Mutating a nanobody against an Actinomycetospora oxidoreductase

An exposed tryptophan marks the binding site on this target, an SDR family NAD(P)-dependent oxidoreductase from Actinomycetospora. Around it lies a mostly helical surface of arginines, acidic residues and small hydrophobic patches. No binder here was made or tested; all structures and binding effects were computed.

Target sequence: MGELDGRVFLVVGGAGGTGRAIVDALVADGAGVEIVDEDDVAAREAARRHGGPLGRVSARPLEPDACADVVRRVVTTVVADRGLLDGVVTVDRDESETVAVLRAARAPLRASRRAAVVLVGDASDQASALARWLADDGVRVNSVGEGQDPADTAHAVRFLLSDAADRVTGARWPAADRTAAVPRHSGRVPG

Starting nanobody: QVQLQESGGGLVQAGGSLRLSCAVSGSTLSLYEIGWYRQAPGKQREFVASIDNDDNTYYRDSVKGRFTISRDNAKNTVYLQMNSLKPEDTAVYYCNASRLRGLSLSGLEDYWGQGTQVTVSS

Modelled complex:
Amino acid sequence: MGELDGRVFLVVGGAGGTGRAIVDALVADGAGVEIVDEDDVAAREAARRHGGPLGRVSARPLEPDACADVVRRVVTTVVADRGLLDGVVTVDRDESETVAVLRAARAPLRASRRAAVVLVGDASDQASALARWLADDGVRVNSVGEGQDPADTAHAVRFLLSDAADRVTGARWPAADRTAAVPRHSGRVPG
Amino acid sequence: QVQLQESGGGLVQAGGSLRLSCAVSGSTLSLYEIGWYRQAPGKQREFVASIDNDDNTYYRDSVKGRFTISRDNAKNTVYLQMNSLKPEDTAVYYCNASRLRGLSLSGLEDYWGQGTQVTVSS
């Protein structure tokens, strides 16, 4: 199903684990994806997996603890190369990283017809605040709690970025944890 | 204290032009992303155009090719040139200056002007 044909997403933390599952799901729906991750090797492998230079996926390194100016330059380059930005996904990022990413991405996102943001991890308060801030821009912002299966999380993210979720903003979306009784934490765990 | 003052609104016939100005005081224009929004009666406020610190411009599809945003940092002012105006462009136009200061959501700065009425008659 090409639900996301012609859309361009930035996935921060897209190189491995849950981020990789998200990238795979978005590409399967016809999206272009830019991966930004501290693990440059893994990010380049992900781009190669999706057809390399001729594919829908590109990768850019993100230095650990990158400042807002570095993130801004990456977003600017993505927009210059692809002409647009229709959404952002952050995977298990802290507030400072999330703020830096969205500060840099707001301008292109508010120009998109269908912009959406998904914060993966324990980020429901951040998603609520950002949804209110971006409401006048028509940019939806939601969070997906950590599930046990990266594929379930990726499915939720794909749904929230799609037109099927066009009235959903400020929500905390379950990642298929049926009990939902105990919040879980996870981070990107390097090797 | 950051303040925004819009000017240049008015009554114009369809097909005409207006130039809106947004003068920023209390801070430096270049610290903010500046946007124009509009609100028609009974509707939600909607994005029209914005300009970032690198002079990249962004437009709502319905105004592309007709509206042009620009800025003059020496005058601390942002302009919206509106050409080929249509009755559907009738609204109160607001200037917005915003940024996320620092690395925390508590650093959100979001300032709005009082608005200027644009009325396009057929």

Numbering runs sequentially along each chain, without an antibody scheme. Initially, the binder's CDR3 lay across target V99, R103 and W133, its CDR2 reached target R72, A107 and P108, and its framework met target R110, D136 and D137. Every mutation was in the binder, and each variant was built on and compared with the current lead.

The first variant, I34T, gave a predicted gain and became the current lead. This CDR1 isoleucine had only grazed target R110, and threonine made no stable contact. Binder R45 gained packing against target D136, so the benefit was probably indirect.

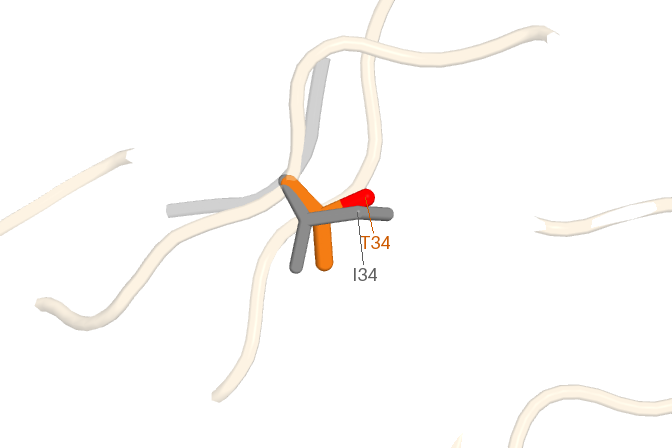
I34T, with no target residue near enough to draw; close-ups show old side chains in gray, new ones in orange and target residues in blue. These views use one predicted model apiece and draw its polar contacts as dashes; the description keeps to bonds found in a majority of the models.

After S104T, predicted affinity fell. The CDR3 serine's hydrogen bond to target E95 gave way to simple packing, and binder Y37 lost its bond to target R106. Threonine keeps a hydroxyl, but its added methyl may have turned that group away.

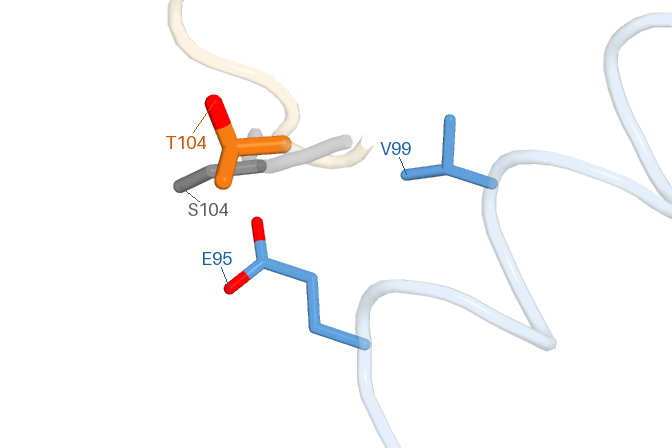
S104T beside target E95 and V99.

The computed verdict on Y58L+L108G was greatly reduced binding. Binder Y58 in CDR2 had rested on target A107, and binder L108 in CDR3 on target W133. The variant could not be placed reliably. Both mutations removed hydrophobic surface, and either could have been responsible.

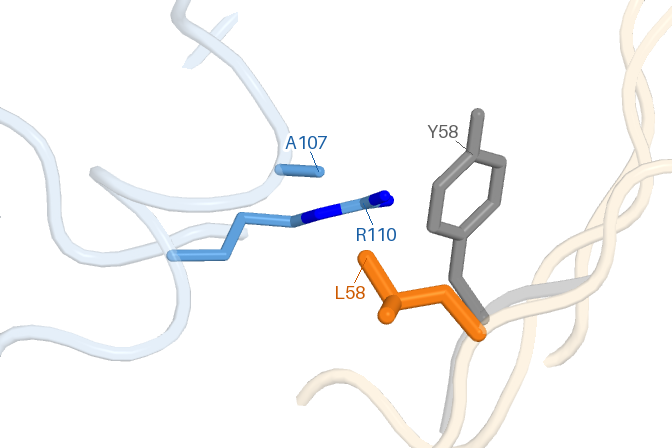
Y58L, overlaid on the earlier pose, with target A107 and R110.

Predicted binding by L100R+D110G trailed the current lead by far. In CDR3, binder L100 had contacted target V99 and W133 and bonded through its backbone to target R103, while binder D110 just brushed W133. No dependable pose emerged. Added positive charge near target arginines may have hurt, but the two mutations' effects were not separable.

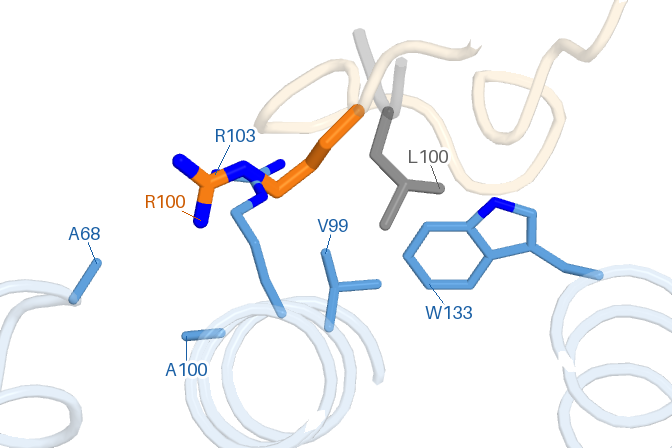
L100R, overlaid on the earlier pose, with target A68, V99, A100, R103 and W133.

Carrying E33Q, the binder greatly underperformed the current lead in the predictions. This CDR1 glutamate had formed salt bridges with target R106 and R110; with glutamine, the binding mode became uncertain. Since the two side chains have nearly the same shape, the negative charge was probably what mattered.

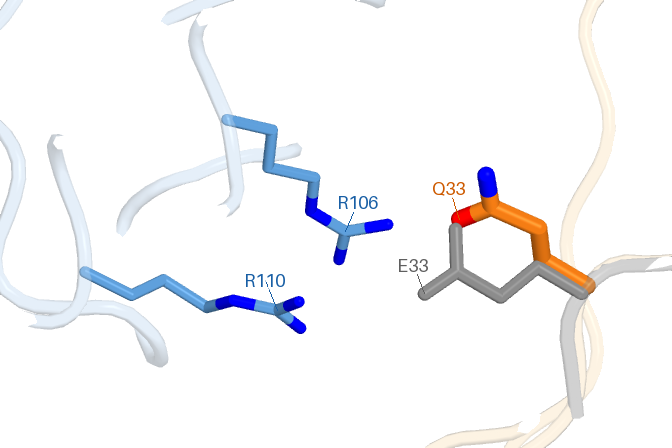
E33Q, overlaid on the earlier pose, with target R106 and R110.

With L108K, modelled affinity was sharply lowered. Leucine had lain against target W133, and the lysine variant found no convincing pose. Lysine can pair with an aromatic ring, but this spot apparently preferred a compact, uncharged side chain.

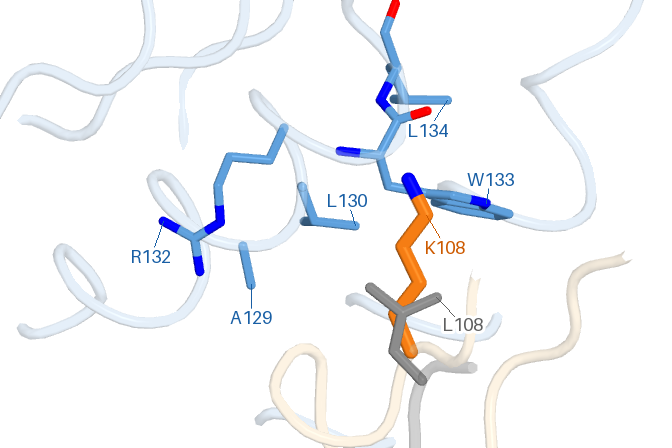
L108K, overlaid on the earlier pose, with target A129, L130, R132, W133 and L134.

For L31S, the prediction was a loss. Neither residue at this CDR1 position held a lasting target contact. Elsewhere, binder Y37 lost its bond to target R106, and both Y37 and binder R45 lost packing on target D136, hinting that the leucine supported the binder's shape or placement.

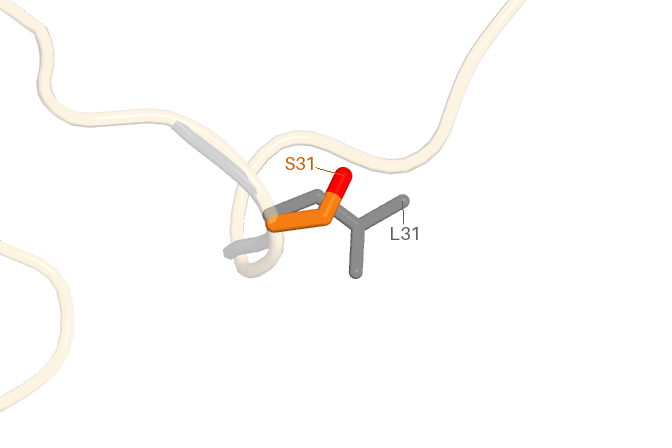
L31S, with no target residue close enough to draw.

After T34I+D55G, the binder showed a drop in expected affinity. The restored isoleucine again grazed target R110, while CDR2 position 55 had no persistent contact before or after. The same framework contacts disappeared as with L31S. Undoing I34T could account for the drop, though D55G was not tried alone.

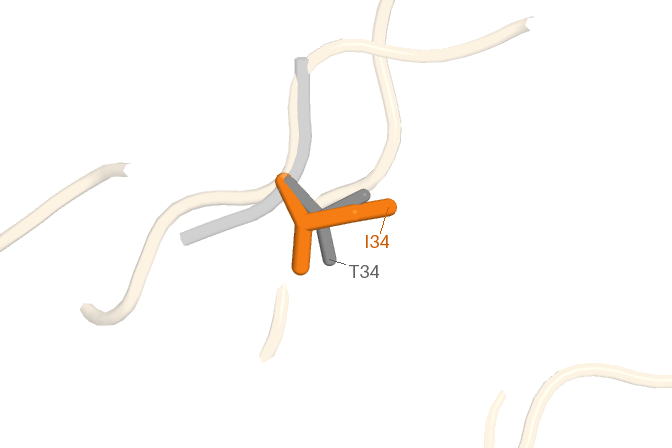
T34I, with no target residue in drawing range.

The modelled verdict on L100K was much weaker binding. The leucine's packing on target V99 and W133 gave way to an unreliable pose. Together with the earlier arginine variant, this suggested that positive charge was poorly suited to a position beside target R103.

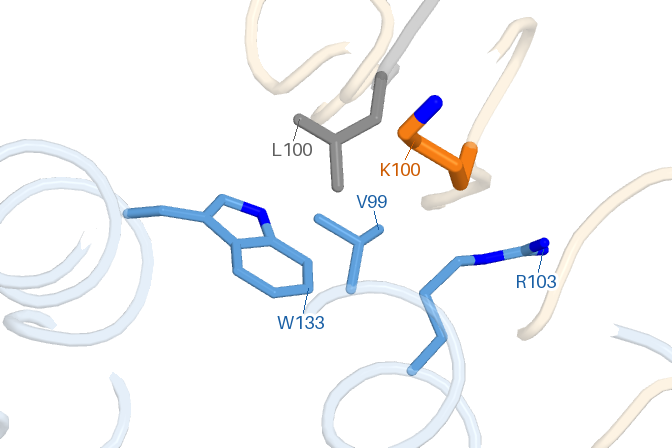
L100K with target V99, R103 and W133.

Computed binding by E33Y fell far behind the current lead. Tyrosine could not form the glutamate's salt bridges to target R106 and R110, and no trustworthy pose resulted. As with glutamine, a neutral hydrogen-bonding group seemed a poor substitute for charge.

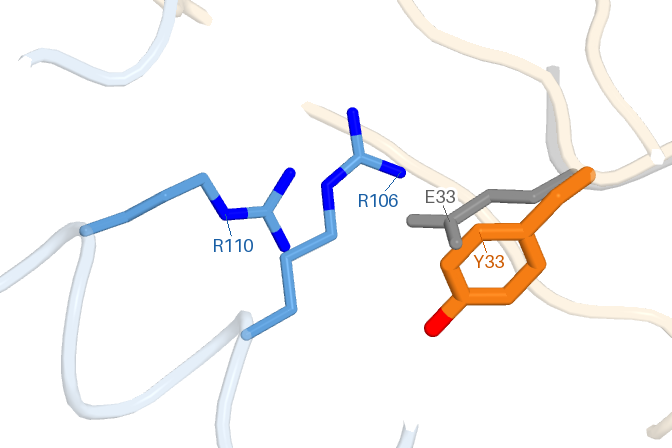
E33Y, overlaid on the earlier pose, with target R106 and R110.

The binder carrying R101Y+G107E was predicted to outperform the current lead by a wide margin, and replaced it. Neither CDR3 position had made a stable contact before. Binder Y101 now packed against target A68 and D69 and hydrogen-bonded to D69, while the backbones of binder R99, Y101 and E107 bonded to target R103. Binder L105 gained target A129 and binder L108 gained target L130, although binder L100 let go of target V99, R103 and W133. The loop had apparently resettled, perhaps helped by its more negative charge, but neither mutation could be credited alone.

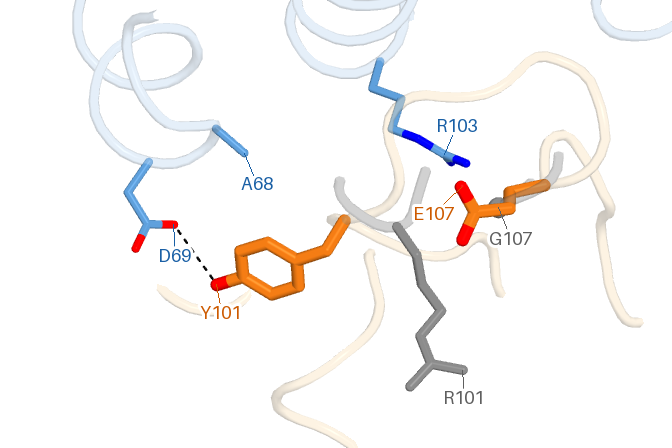
R101Y+G107E with target A68, D69 and R103.

With S104G, predicted affinity was essentially neither raised nor lowered, and the current lead stayed. By now the serine only skimmed target E95 and V99, as did glycine. Its former hydrogen bond was already gone, so there was presumably little to lose.

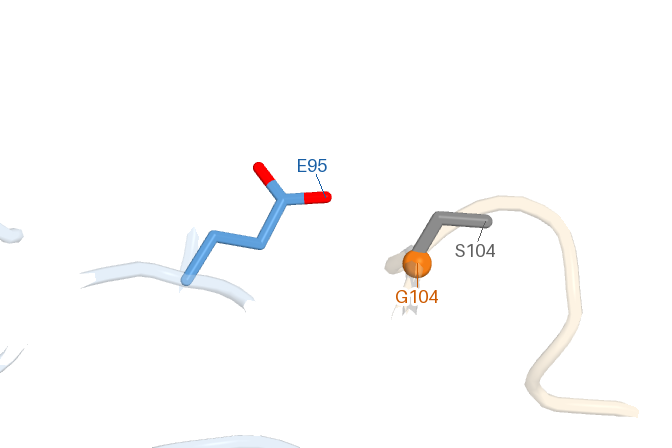
S104G near target E95.

For E33G+G102F, the computed result was a loss. Binder position 33 gave up its remaining salt bridge, to target R110. In CDR3, phenylalanine packed on target V99 but lacked the glycine's backbone bond to target R103. Binder E107 also lost R103 and binder L103 left target S96, while binder L105 gained target L130. The new packing seemingly did not repay these losses, whichever mutation mattered more.

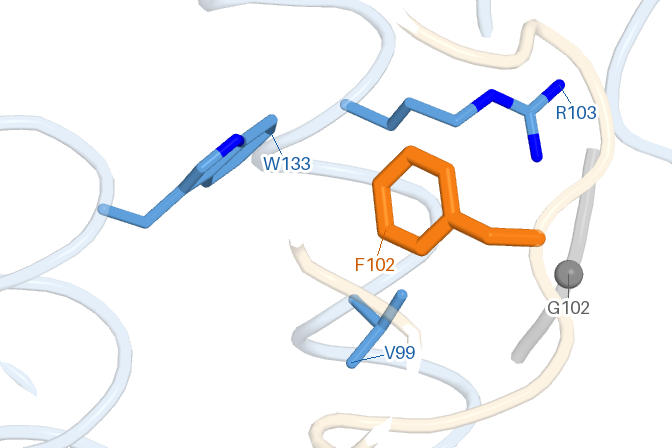
G102F with target V99, R103 and W133.

After L108Y, expected affinity dropped steeply. Leucine had touched both target L130 and W133; tyrosine kept only W133. Binder L100 regained target R103 and W133, and binder L105 gained L130, but binder R99 lost its bond to R103 and binder Y101 lost its contact with target A68 and its bond to target D69. The larger ring may have displaced the loop.

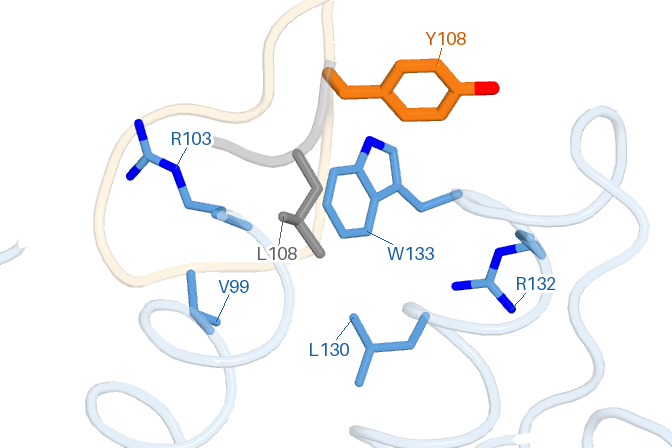
L108Y with target V99, R103, L130, R132 and W133.

The predicted verdict on S98G was improved binding, making it the current lead. Serine and glycine at this CDR3 position both made only marginal contact with target R106, but binder L108 gained a backbone hydrogen bond to target W133. Glycine's flexibility may have let the loop seat better.

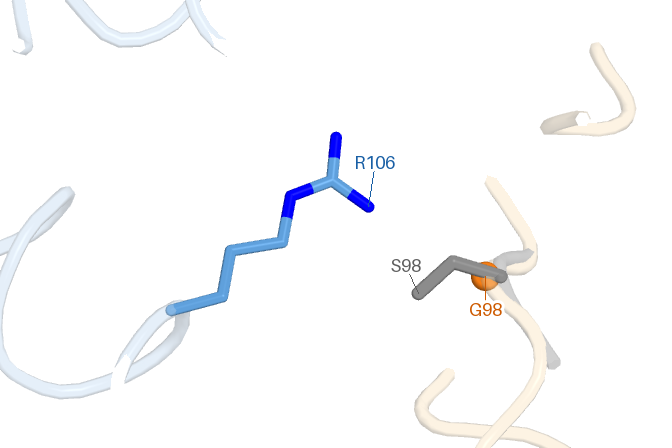
S98G near target R106.

Modelled binding by E33Y, tried on this newer background, trailed the current lead. Tyrosine traded the salt bridge to target R110 for packing on target R106 and R110 and a hydrogen bond to R106. Despite some added packing elsewhere, binder S50 lost its bond to target R110, binder L100 left target R72, and binder D110 lost its bond to target W133. The penalty was milder than before, perhaps because the remodelled CDR3 steadied the pose.

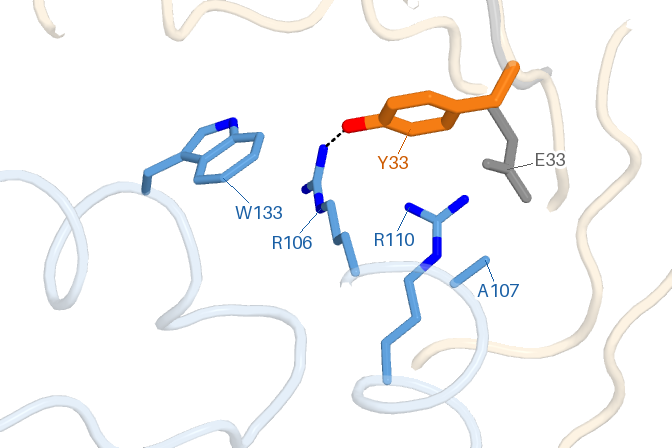
E33Y with target R106, A107, R110 and W133.

Carrying D110Y, the binder was predicted to underperform the current lead badly. Once peripheral, this aspartate had come to form a salt bridge with target R106 and a hydrogen bond with target W133. The tyrosine variant had no credible pose, suggesting that a small acid suited this spot.

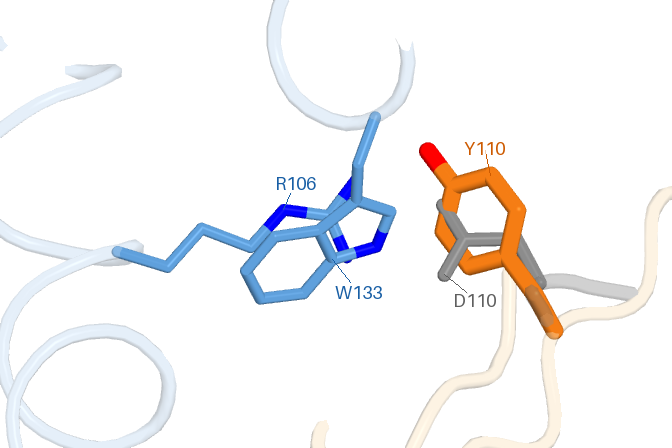
D110Y, overlaid on the earlier pose, with target R106 and W133.

With Y58R, computed affinity was greatly lowered. Arginine packed on target A107 and P108 as tyrosine had, but binder D52 and N53 lost their bonds to target R72, and binder Y101 lost target A68. Positive charge on this arginine-rich face may have shifted CDR2.

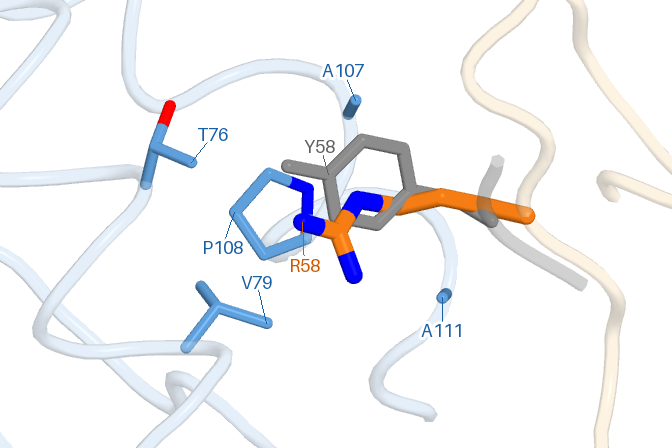
Y58R with target T76, V79, A107, P108 and A111.

The best design overall carried I34T+S98G+R101Y+G107E. It was predicted to bind far better than the starting nanobody, with a confidently modelled interface.

Final sequence: QVQLQESGGGLVQAGGSLRLSCAVSGSTLSLYETGWYRQAPGKQREFVASIDNDDNTYYRDSVKGRFTISRDNAKNTVYLQMNSLKPEDTAVYYCNAGRLYGLSLSELEDYWGQGTQVTVSS

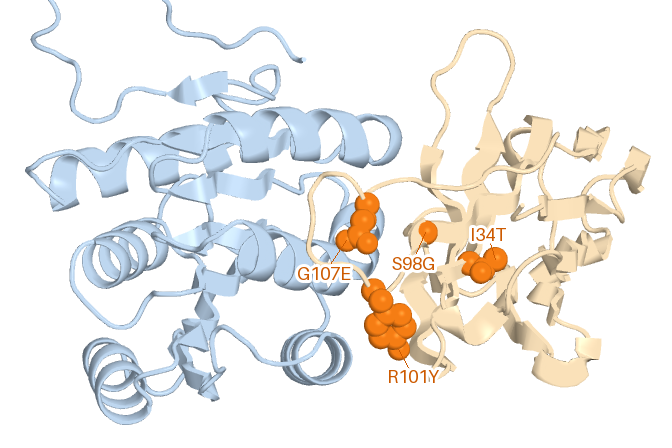
The final complex, with the target in pale blue, the binder in pale orange and side chains that differ from the start as orange spheres.

The predictions favor a binder that answers this target's arginines with acids and backbone hydrogen bonds. Binder E33 paired with target R110, binder D110 with target R106, and binder D52 and D54 with target R72, while the CDR3 backbone gathered around target R103. In the framework, binder Y37 and R45 held target D136 and D137, with binder F47 against target R110 and A111.

They also favor closely fitted hydrophobic side chains: leucine at binder position 108 for target L130 and W133, leucine at 105 for target V99 and A129, and tyrosine at 58 for target A107 and P108. Binder Y101, reaching target A68 and D69, was favored together with E107, and small residues at binder positions 34 and 98 seemed to help indirectly. The changes to avoid, by these predictions, are removing the acids at binder positions 33 and 110, placing positive charge at 58, 100 or 108, and enlarging 108 to tyrosine.